Engineer: The target is methylated-DNA--protein-cysteine methyltransferase from Alphaproteobacteria.

Target sequence: MLTTATLPSPIGPITLVLRGDTIVICEFADRAARVAKQLETFFPDEETQDGAAPGPIVQAFEAYFSGDRDALDSLDTDPLGTDYERKVWQALRGVPAGNTTSYGAMAKELGSSPRAIGRANGRNPVCLIHPCHRVIGADGSLTGYAGGLDRKEWLLRHEGAMLAL

Starting minibinder: LEEAREDLADVRRMLVVSRRKAADPGIEEGQRRAYRSFIEDLETDLREAERDVREGEEAAARQ

In silico complex, binder last:
């Protein structure tokens, strides 16, 4: 049984899909086709129902958008994907708010390539918590973001990373 | 052109690994679905990478 919850944010409602207290999908609500595809691909035999997210998860998102930029760091997630994709998404959690990394730097760390990092970032099912928005081009360019470049810029400014640019 | 060739090699490498994983009877079905989904995206990326290399080679030939 999966629970689908919607949380408000300054940059649009966020859809969470949870199994108990564990977040398996986090995506902006206007990316509904992306969420539906992920549910069909990874949870074809599991029922979903609309419901409330657990209080601690709601509080963490409220704190994050109110300026506690580390508030999402302790949330429990289980993003489904290939072994390589999970390795990349786990490495994303090592990039603190207020900082960025580059596709090249992550590629060097993981023994991979910048384009492979970009592909894995684009497939990240749990945005914000696995902070793919913190990966930018070596020249400072935002390049891409599944939620849209306006949201990527907003998140970086909210976290204090864009002010350094 | 060199960046395009590196991308093509990377996509080909990832396809080999991913196809092997998707065919492995020892992995969980959830993992198999993950590799199948990744393969679909990689096959699209392969076509684009092949096009990028071809276009780069054609441009270089005109110089």
């Amino acid at each position: 049984m999966l629970t689908t919850a919607t949380l408000p944010s300054p940059i649009g409602p966020i859809t969470l899909v949870l199994r108990g207290d564990t977040i398996v999908i986090c995506e902006f609500a206007d990316r509904a086709a992306r969420v539906a595809k992920q549910l069909e691909t990874f949870f074809p035999d599991e029922e979903t129902q609309d419901g409330a997210a657990p209080g601690p998860i709601v509080q963490a998102f409220e704190a994050y958008f109110s300026g506690d930029r580390d508030a999402l760091d302790s949330l429990d997630t289980d993003p489904l994907g290939t072994d390589y994709e999970r390795k990349v998404w786990q490495a994303l959690r090592g990039v603190p708010a207020g900082n960025t990394t580059s596709y090249g730097a992550m590629a060097k760390e993981l023994g991979s390539s910048p384009r492979a990092i970009g592909r894995a970032n684009g497939r990240n099912p749990v945005c914000l918590i696995h902070p793919c928005h913190r990966v930018i081009g070596a020249d400072g360019s935002l390049t891409g973001y599944a939620g849209g470049l306006d949201r990527k810029e907003w998140l970086l400014r909210h976290e204090g990373a864009m002010l350094a640019l | 052109l060199e960046e395009a060739r590196e991308d093509l090699a990377d996509v080909r490498r990832m396809l080999v690994v991913s196809r092997r994983k998707a065919a492995d009877p020892g992995i969980e079905e959830g993992q198999r679905r993950a590799y199948r989904s990744f393969i679909e995206d990689l096959e699209t990326d392969l076509r684009e990478a092949e096009r990028d290399v071809r276009e780069g080679e054609e441009a270089a030939a005109r110089q």

Analyst: Every structure and binding outcome here is a computed prediction, not an assay result.

Engineer: Does D52N in the binder tend to improve or spoil binding?

Analyst: It is predicted to do neither. Asp52, on the second helix, only grazes the target's Arg115, and asparagine makes no lasting contact, so this charge seems dispensable. The starting sequence remains the working design.

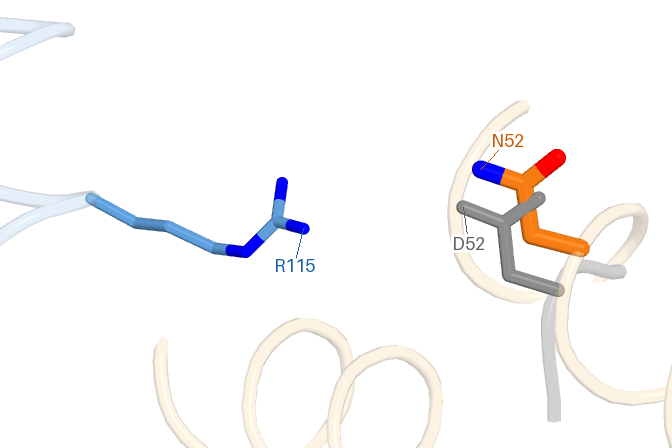
D52N near the target's Arg115, with the old side chain gray, the new one orange and target residues blue. These views use one predicted model apiece and draw its polar contacts as dashes; the text goes by what most predictions agree on, which may be fewer bonds.

Engineer: How does F38L alter the interaction?

Analyst: The modelled interaction is enhanced, and this becomes the working design. On the second helix, Phe38 lies against the target's Thr82, Glu85 and Arg123, while leucine keeps only Arg123. The smaller side chain may let the binder settle differently: its Glu6 and Asp10 gain contact with the target's Arg115, and its Met14 with Arg119, though some polar contacts elsewhere go.

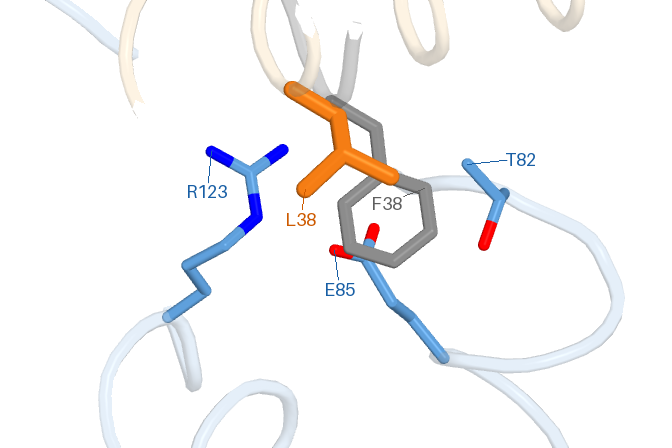
F38L with the target's Thr82, Glu85 and Arg123.

Engineer: Which way, if any, would D7N+Q31K+Y35M+L38M move binding?

Analyst: Sharply downward in the prediction, so we keep none of it. The binder's Asp7 trades a salt bridge with the target's Arg115 for a hydrogen bond to Arg119. Lys31 pairs with the target's Asp83 but lacks Gln31's hydrogen bonds to the backbone of Gly81 and Asp83. Both methionines preserve packing, so the polar losses are plausible causes, though neither is isolated.

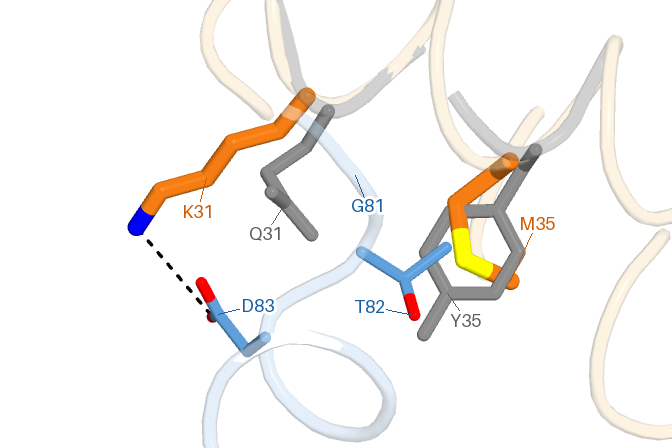
Q31K and Y35M with the target's Gly81, Thr82 and Asp83.

Engineer: Does D10K help or hurt?

Analyst: It hurts predicted binding badly and is dropped. Asp10, on the first helix, rests against the target's Arg115 and forms a salt bridge with Arg119. Lysine loses both and brings positive charge close to Arg115, which probably repels it. Salt bridges from the binder's Glu6 and Asp41 also disappear.

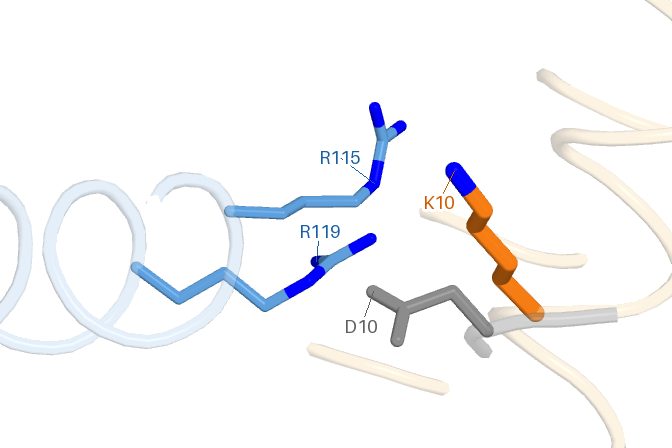
D10K with the target's Arg115 and Arg119.

Engineer: What does G30L+D52N do to the interaction?

Analyst: It enhances the computed interaction, and both substitutions enter the working design. The contacts don't explain why: binder position 30 only brushes the target's Phe42 before and after, and position 52 stays clear. Leucine favors a helix more than glycine does, which might help, but G30L is not tested alone.

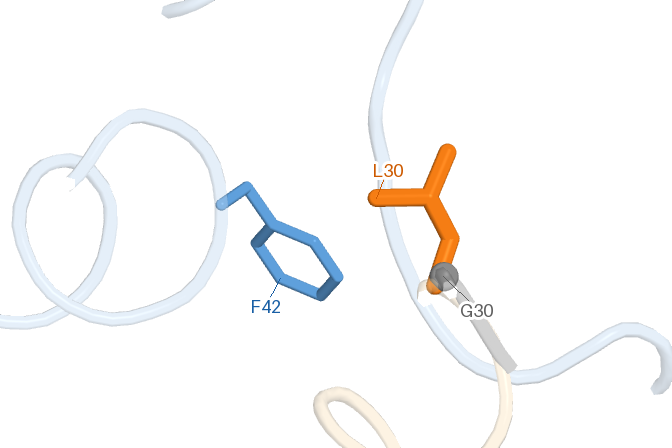
G30L with the target's Phe42.

Engineer: On this background, where would D10K move binding?

Analyst: Plainly downward, as modelled, so Asp10 stays. Lysine now lies against the target's Arg115, but the like charges remain close. The salt bridge to the target's Arg119 is lost, along with the one from the binder's Glu6 to Arg115.

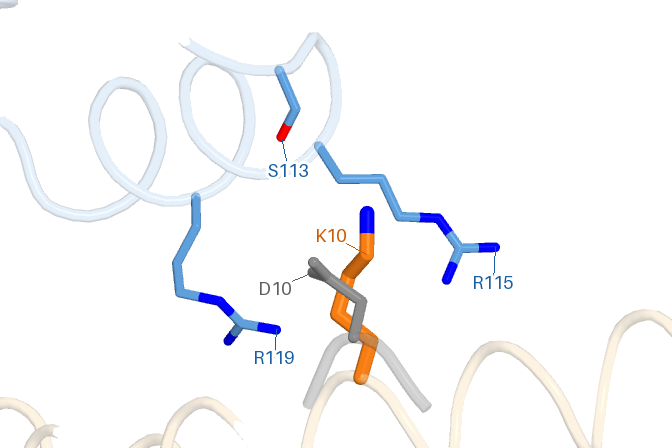
D10K with the target's Ser113, Arg115 and Arg119.

Engineer: Does K21R improve or spoil binding?

Analyst: Neither, by the prediction, and we keep lysine. Lys21, on the first helix, pairs with the target's Asp83 in the starting design, but in the working design neither it nor arginine holds a contact.

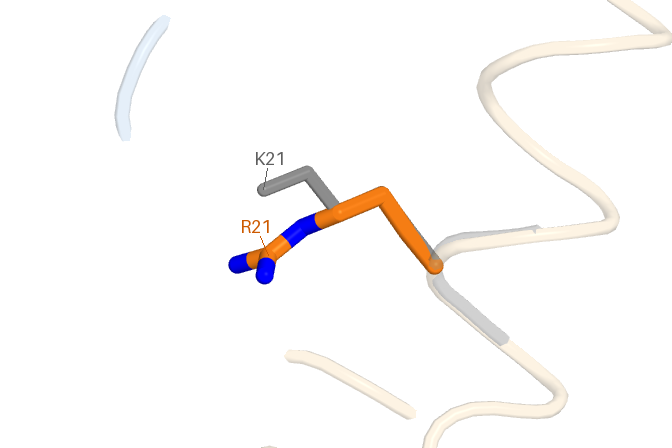
K21R, with no target residue near enough to draw.

Engineer: How does M14E+L30A+A34E+R36E change the interaction?

Analyst: The predicted interaction is greatly diminished, and the candidate is discarded. It has no reliable bound structure, so I can only reason from the old contacts. The binder's Ala34 nestles against the target's Phe42, Gly81 and Thr82, where glutamate may be too large and polar. Replacing the binder's Met14 also removes a nonpolar partner for the target's Arg119.

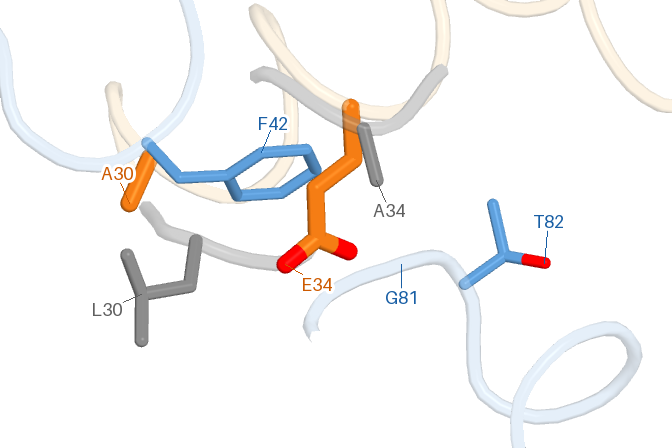
A34E and L30A with the target's Phe42, Gly81 and Thr82.

Engineer: In what direction would M14E+A34R+S37M+A60E take binding?

Analyst: Steeply downward in the model, with no trustworthy placement, so the working design stands. Either charge at binder position 34 has now accompanied a large loss, which would fit a shortage of room. However, both candidates also carry M14E, and this one enlarges Ser37, at the fringe of the target's Lys37, Thr41 and Arg123.

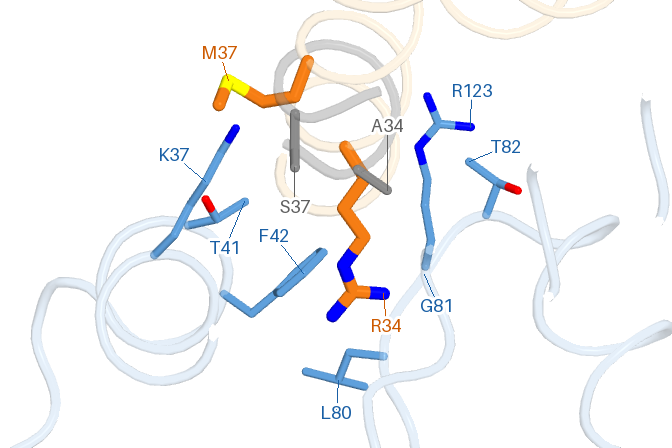
A34R and S37M with target residues including Thr41, Phe42, Gly81, Thr82 and Arg123.

Engineer: Is E3V+V11F+Q31W+L42M likely to help or harm?

Analyst: It is expected to harm binding severely, and we leave it. The bound arrangement is uncertain. Tryptophan probably cannot reproduce the hydrogen bonds from the binder's Gln31 to the target's Gly81 and Asp83. The other substitutions alter binder residues near the target's Arg115 and Arg119 and may contribute.

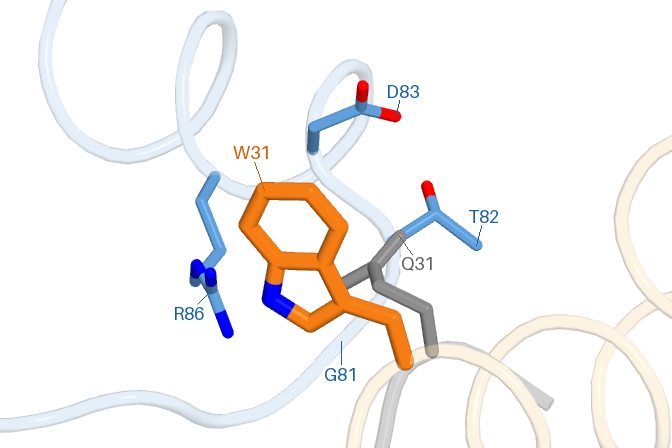
Q31W with the target's Gly81, Thr82, Asp83 and Arg86.

Engineer: What is the effect of D10K+R13E+V16A+S18A?

Analyst: The predicted interaction is enhanced, and the whole set joins the working design. Lys10 gives up the salt bridge to the target's Arg119 but lies along Arg115 without the earlier charge conflict. The binder's Met14 gains the target's Arg115 and Ala116, and its Ala34 gains a backbone hydrogen bond with Arg123, although Glu6 loses its salt bridge.

Binder positions 13, 16 and 18 make no steady target contact. Glu13, a helical turn from Lys10, may offset the lysine's charge, but that is an inference, and no single substitution can take the credit.

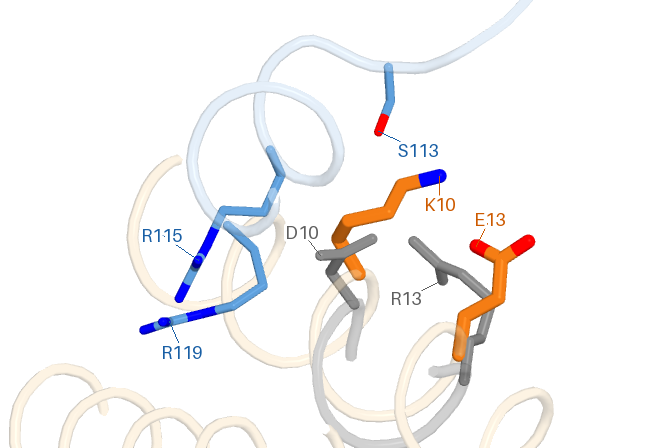
D10K and R13E with the target's Ser113, Arg115 and Arg119.

Engineer: Would K21R shift binding now?

Analyst: Predicted binding stays put, and so does Lys21. Again, neither side chain engages the target, and the swap preserves the charge.

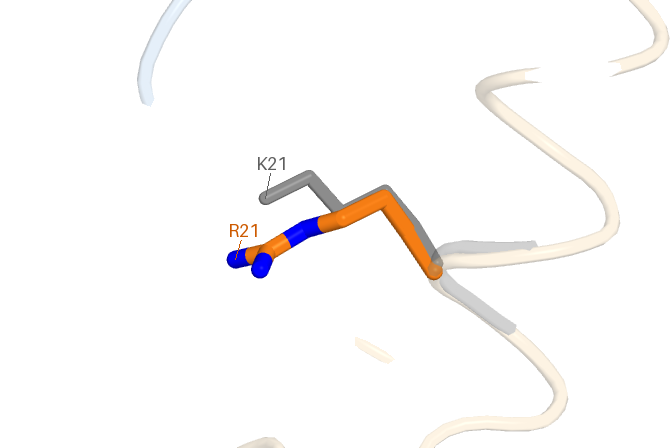
K21R, with no target residue within drawing range.

Engineer: Is Q31N+A34L+L38W+D41W likely to improve or spoil binding?

Analyst: It is predicted to spoil it severely, with no dependable complex, so it is set aside. It shortens the binder's Gln31 and adds bulk along the second helix's contact face. It also removes Asp41, which forms salt bridges with the target's Lys37, Arg119 and Arg123. Crowding and lost charge pairing could both contribute.

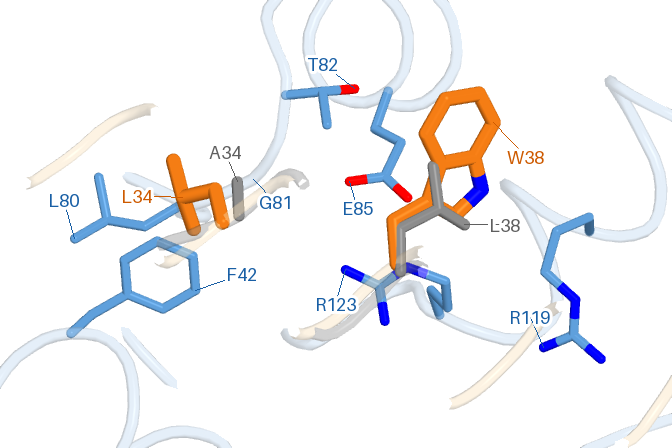
L38W and A34L laid onto the earlier design's pose, with target residues including Phe42, Thr82, Arg119 and Arg123.

Engineer: How does V17A affect the interaction?

Analyst: It leaves the modelled interaction essentially unaltered, and valine stays. This first-helix position holds no target contact with either residue, so trimming it apparently costs little.

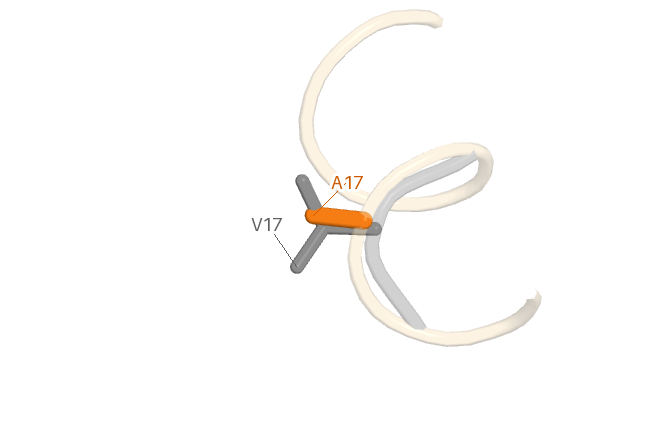
V17A, with no target residue close enough to show.

Engineer: Where would M14K+D45Q send binding?

Analyst: Far downward, as computed, so neither is adopted. The binder's Met14 spreads over the target's Arg115, Ala116 and Arg119, whereas lysine puts a like charge beside Arg119. The binder's Asp45 forms salt bridges with both arginines, while neutral glutamine merely skims Arg119. Both changes make the binder more positive opposite a positive patch, which probably explains the loss.

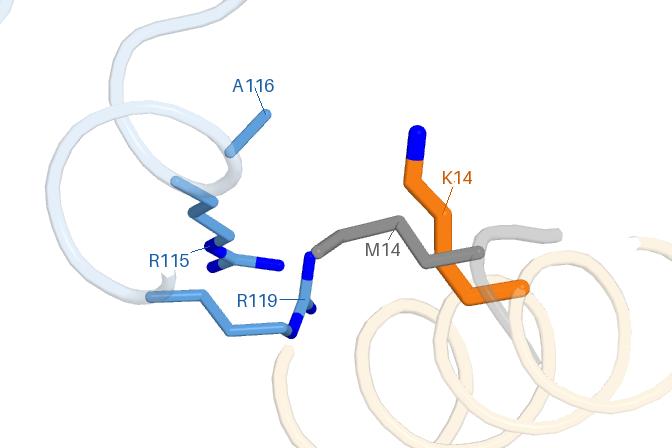
M14K with the target's Arg115, Ala116 and Arg119.

Engineer: Does Q31N+L42A tend to improve or spoil binding?

Analyst: It is predicted to spoil it badly and is not kept. Asparagine has the same amide as the binder's Gln31 but is a carbon shorter, and it hardly reaches the target's Gly81, Thr82 and Asp83. The binder's Leu42 has only a glancing contact with the target's Arg119, which alanine loses. Lost reach at position 31 is plausible, though not isolated.

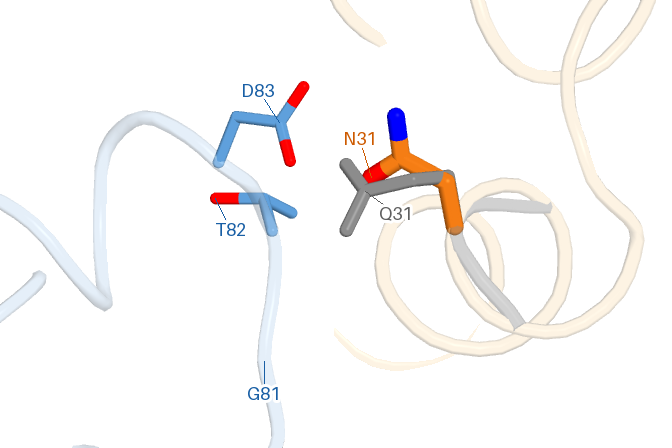
Q31N with the target's Gly81, Thr82 and Asp83.

Engineer: What does Q31V alone do to the interaction?

Analyst: It greatly diminishes the predicted interaction, so Gln31 stays. Valine is short, cannot hydrogen-bond through its side chain, and loses hold of the target's Gly81, Thr82 and Asp83. The binder's Leu30 gains packing against the target's Phe42, but that does not compensate. This isolates position 31 as important.

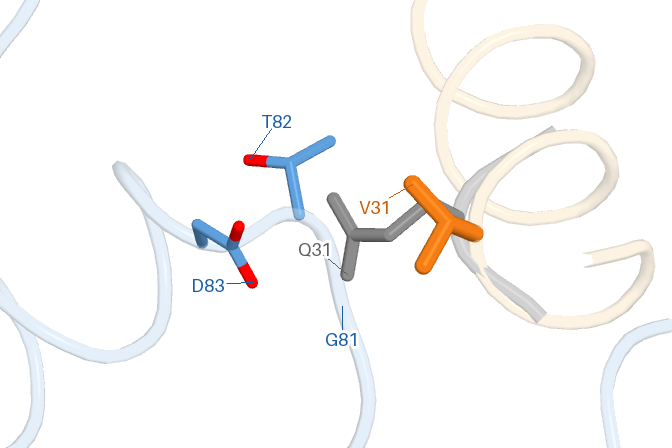
Q31V with the target's Gly81, Thr82 and Asp83.

Engineer: Which way would A34Q+L38K move binding?

Analyst: Sharply downward in the model, without a convincing bound structure, so we pass over it. Glutamine may crowd the snug site of the binder's Ala34. Lysine would put positive charge where Leu38 lies against the target's Arg119 and Arg123. Their effects cannot be separated.

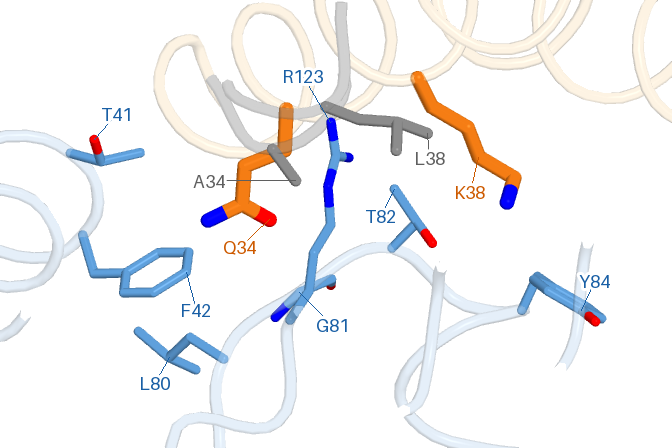
A34Q and L38K with target residues including Phe42, Gly81, Thr82 and Arg123.

Engineer: Does Y35R+D41W help or hurt?

Analyst: It is expected to hurt greatly, leaves the binder's placement uncertain, and is dropped. The binder's Tyr35 offers a ring to the target's Thr82, which arginine may replace poorly. Tryptophan cannot supply Asp41's salt bridges to the target's Lys37, Arg119 and Arg123.

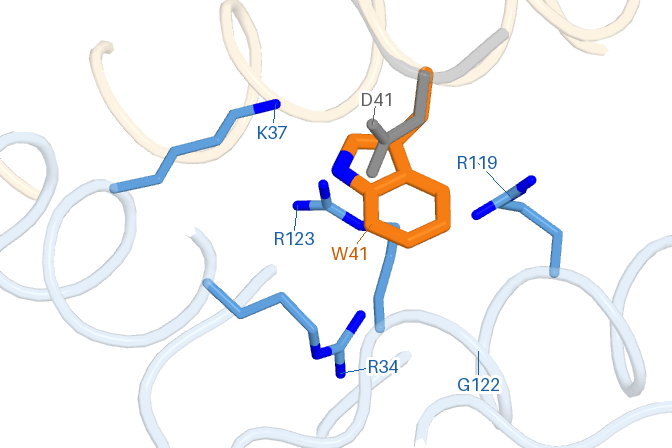
D41W laid onto the earlier design's pose, with target residues including Lys37, Arg119 and Arg123.

Engineer: Which design is best overall?

Analyst: The one carrying D10K+R13E+V16A+S18A+G30L+F38L+D52N. Its predicted binding is far better than the start's, and its interface is modelled with confidence.

Final sequence: LEEAREDLAKVREMLAVARRKAADPGIEELQRRAYRSLIEDLETDLREAERNVREGEEAAARQ

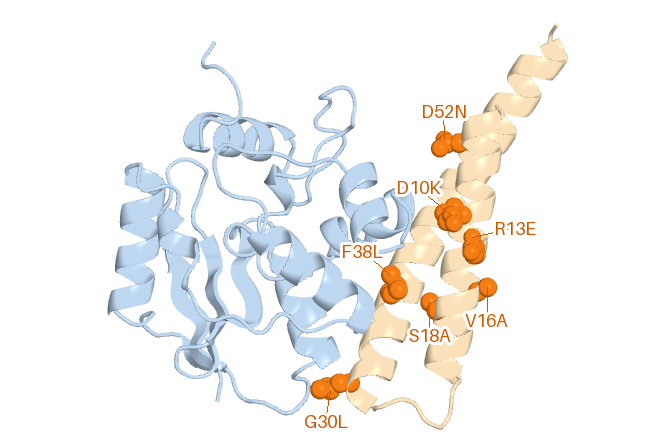
The final complex, with the target pale blue, the binder pale orange and side chains that differ from the start as orange spheres.

Engineer: What does this target want from a binder?

Analyst: The predictions favor acidic and nonpolar side chains against its basic patch of Lys37, Arg115, Arg119 and Arg123. The binder's Asp7, Glu40, Asp41 and Asp45 supply salt bridges, while Met14 and Leu38 lie along the arginines. Leucine suits position 38 better than phenylalanine.

Around the target's Gly81, Thr82 and Asp83, they favor glutamine at binder position 31, apparently for its reach and hydrogen bonding. Small Ala34 fits by the target's Phe42 and Tyr35 covers Thr82. The binder's Arg33 rests on the target's Thr41 and Pro44, and its Ser37 hydrogen-bonds to Arg123.

Avoid replacing Gln31 and, on evidence from combined substitutions only, enlarging Ala34 or removing the acids at 41 and 45. Be wary of positive charge facing the target's arginines: Lys10 is favored only together with R13E+V16A+S18A.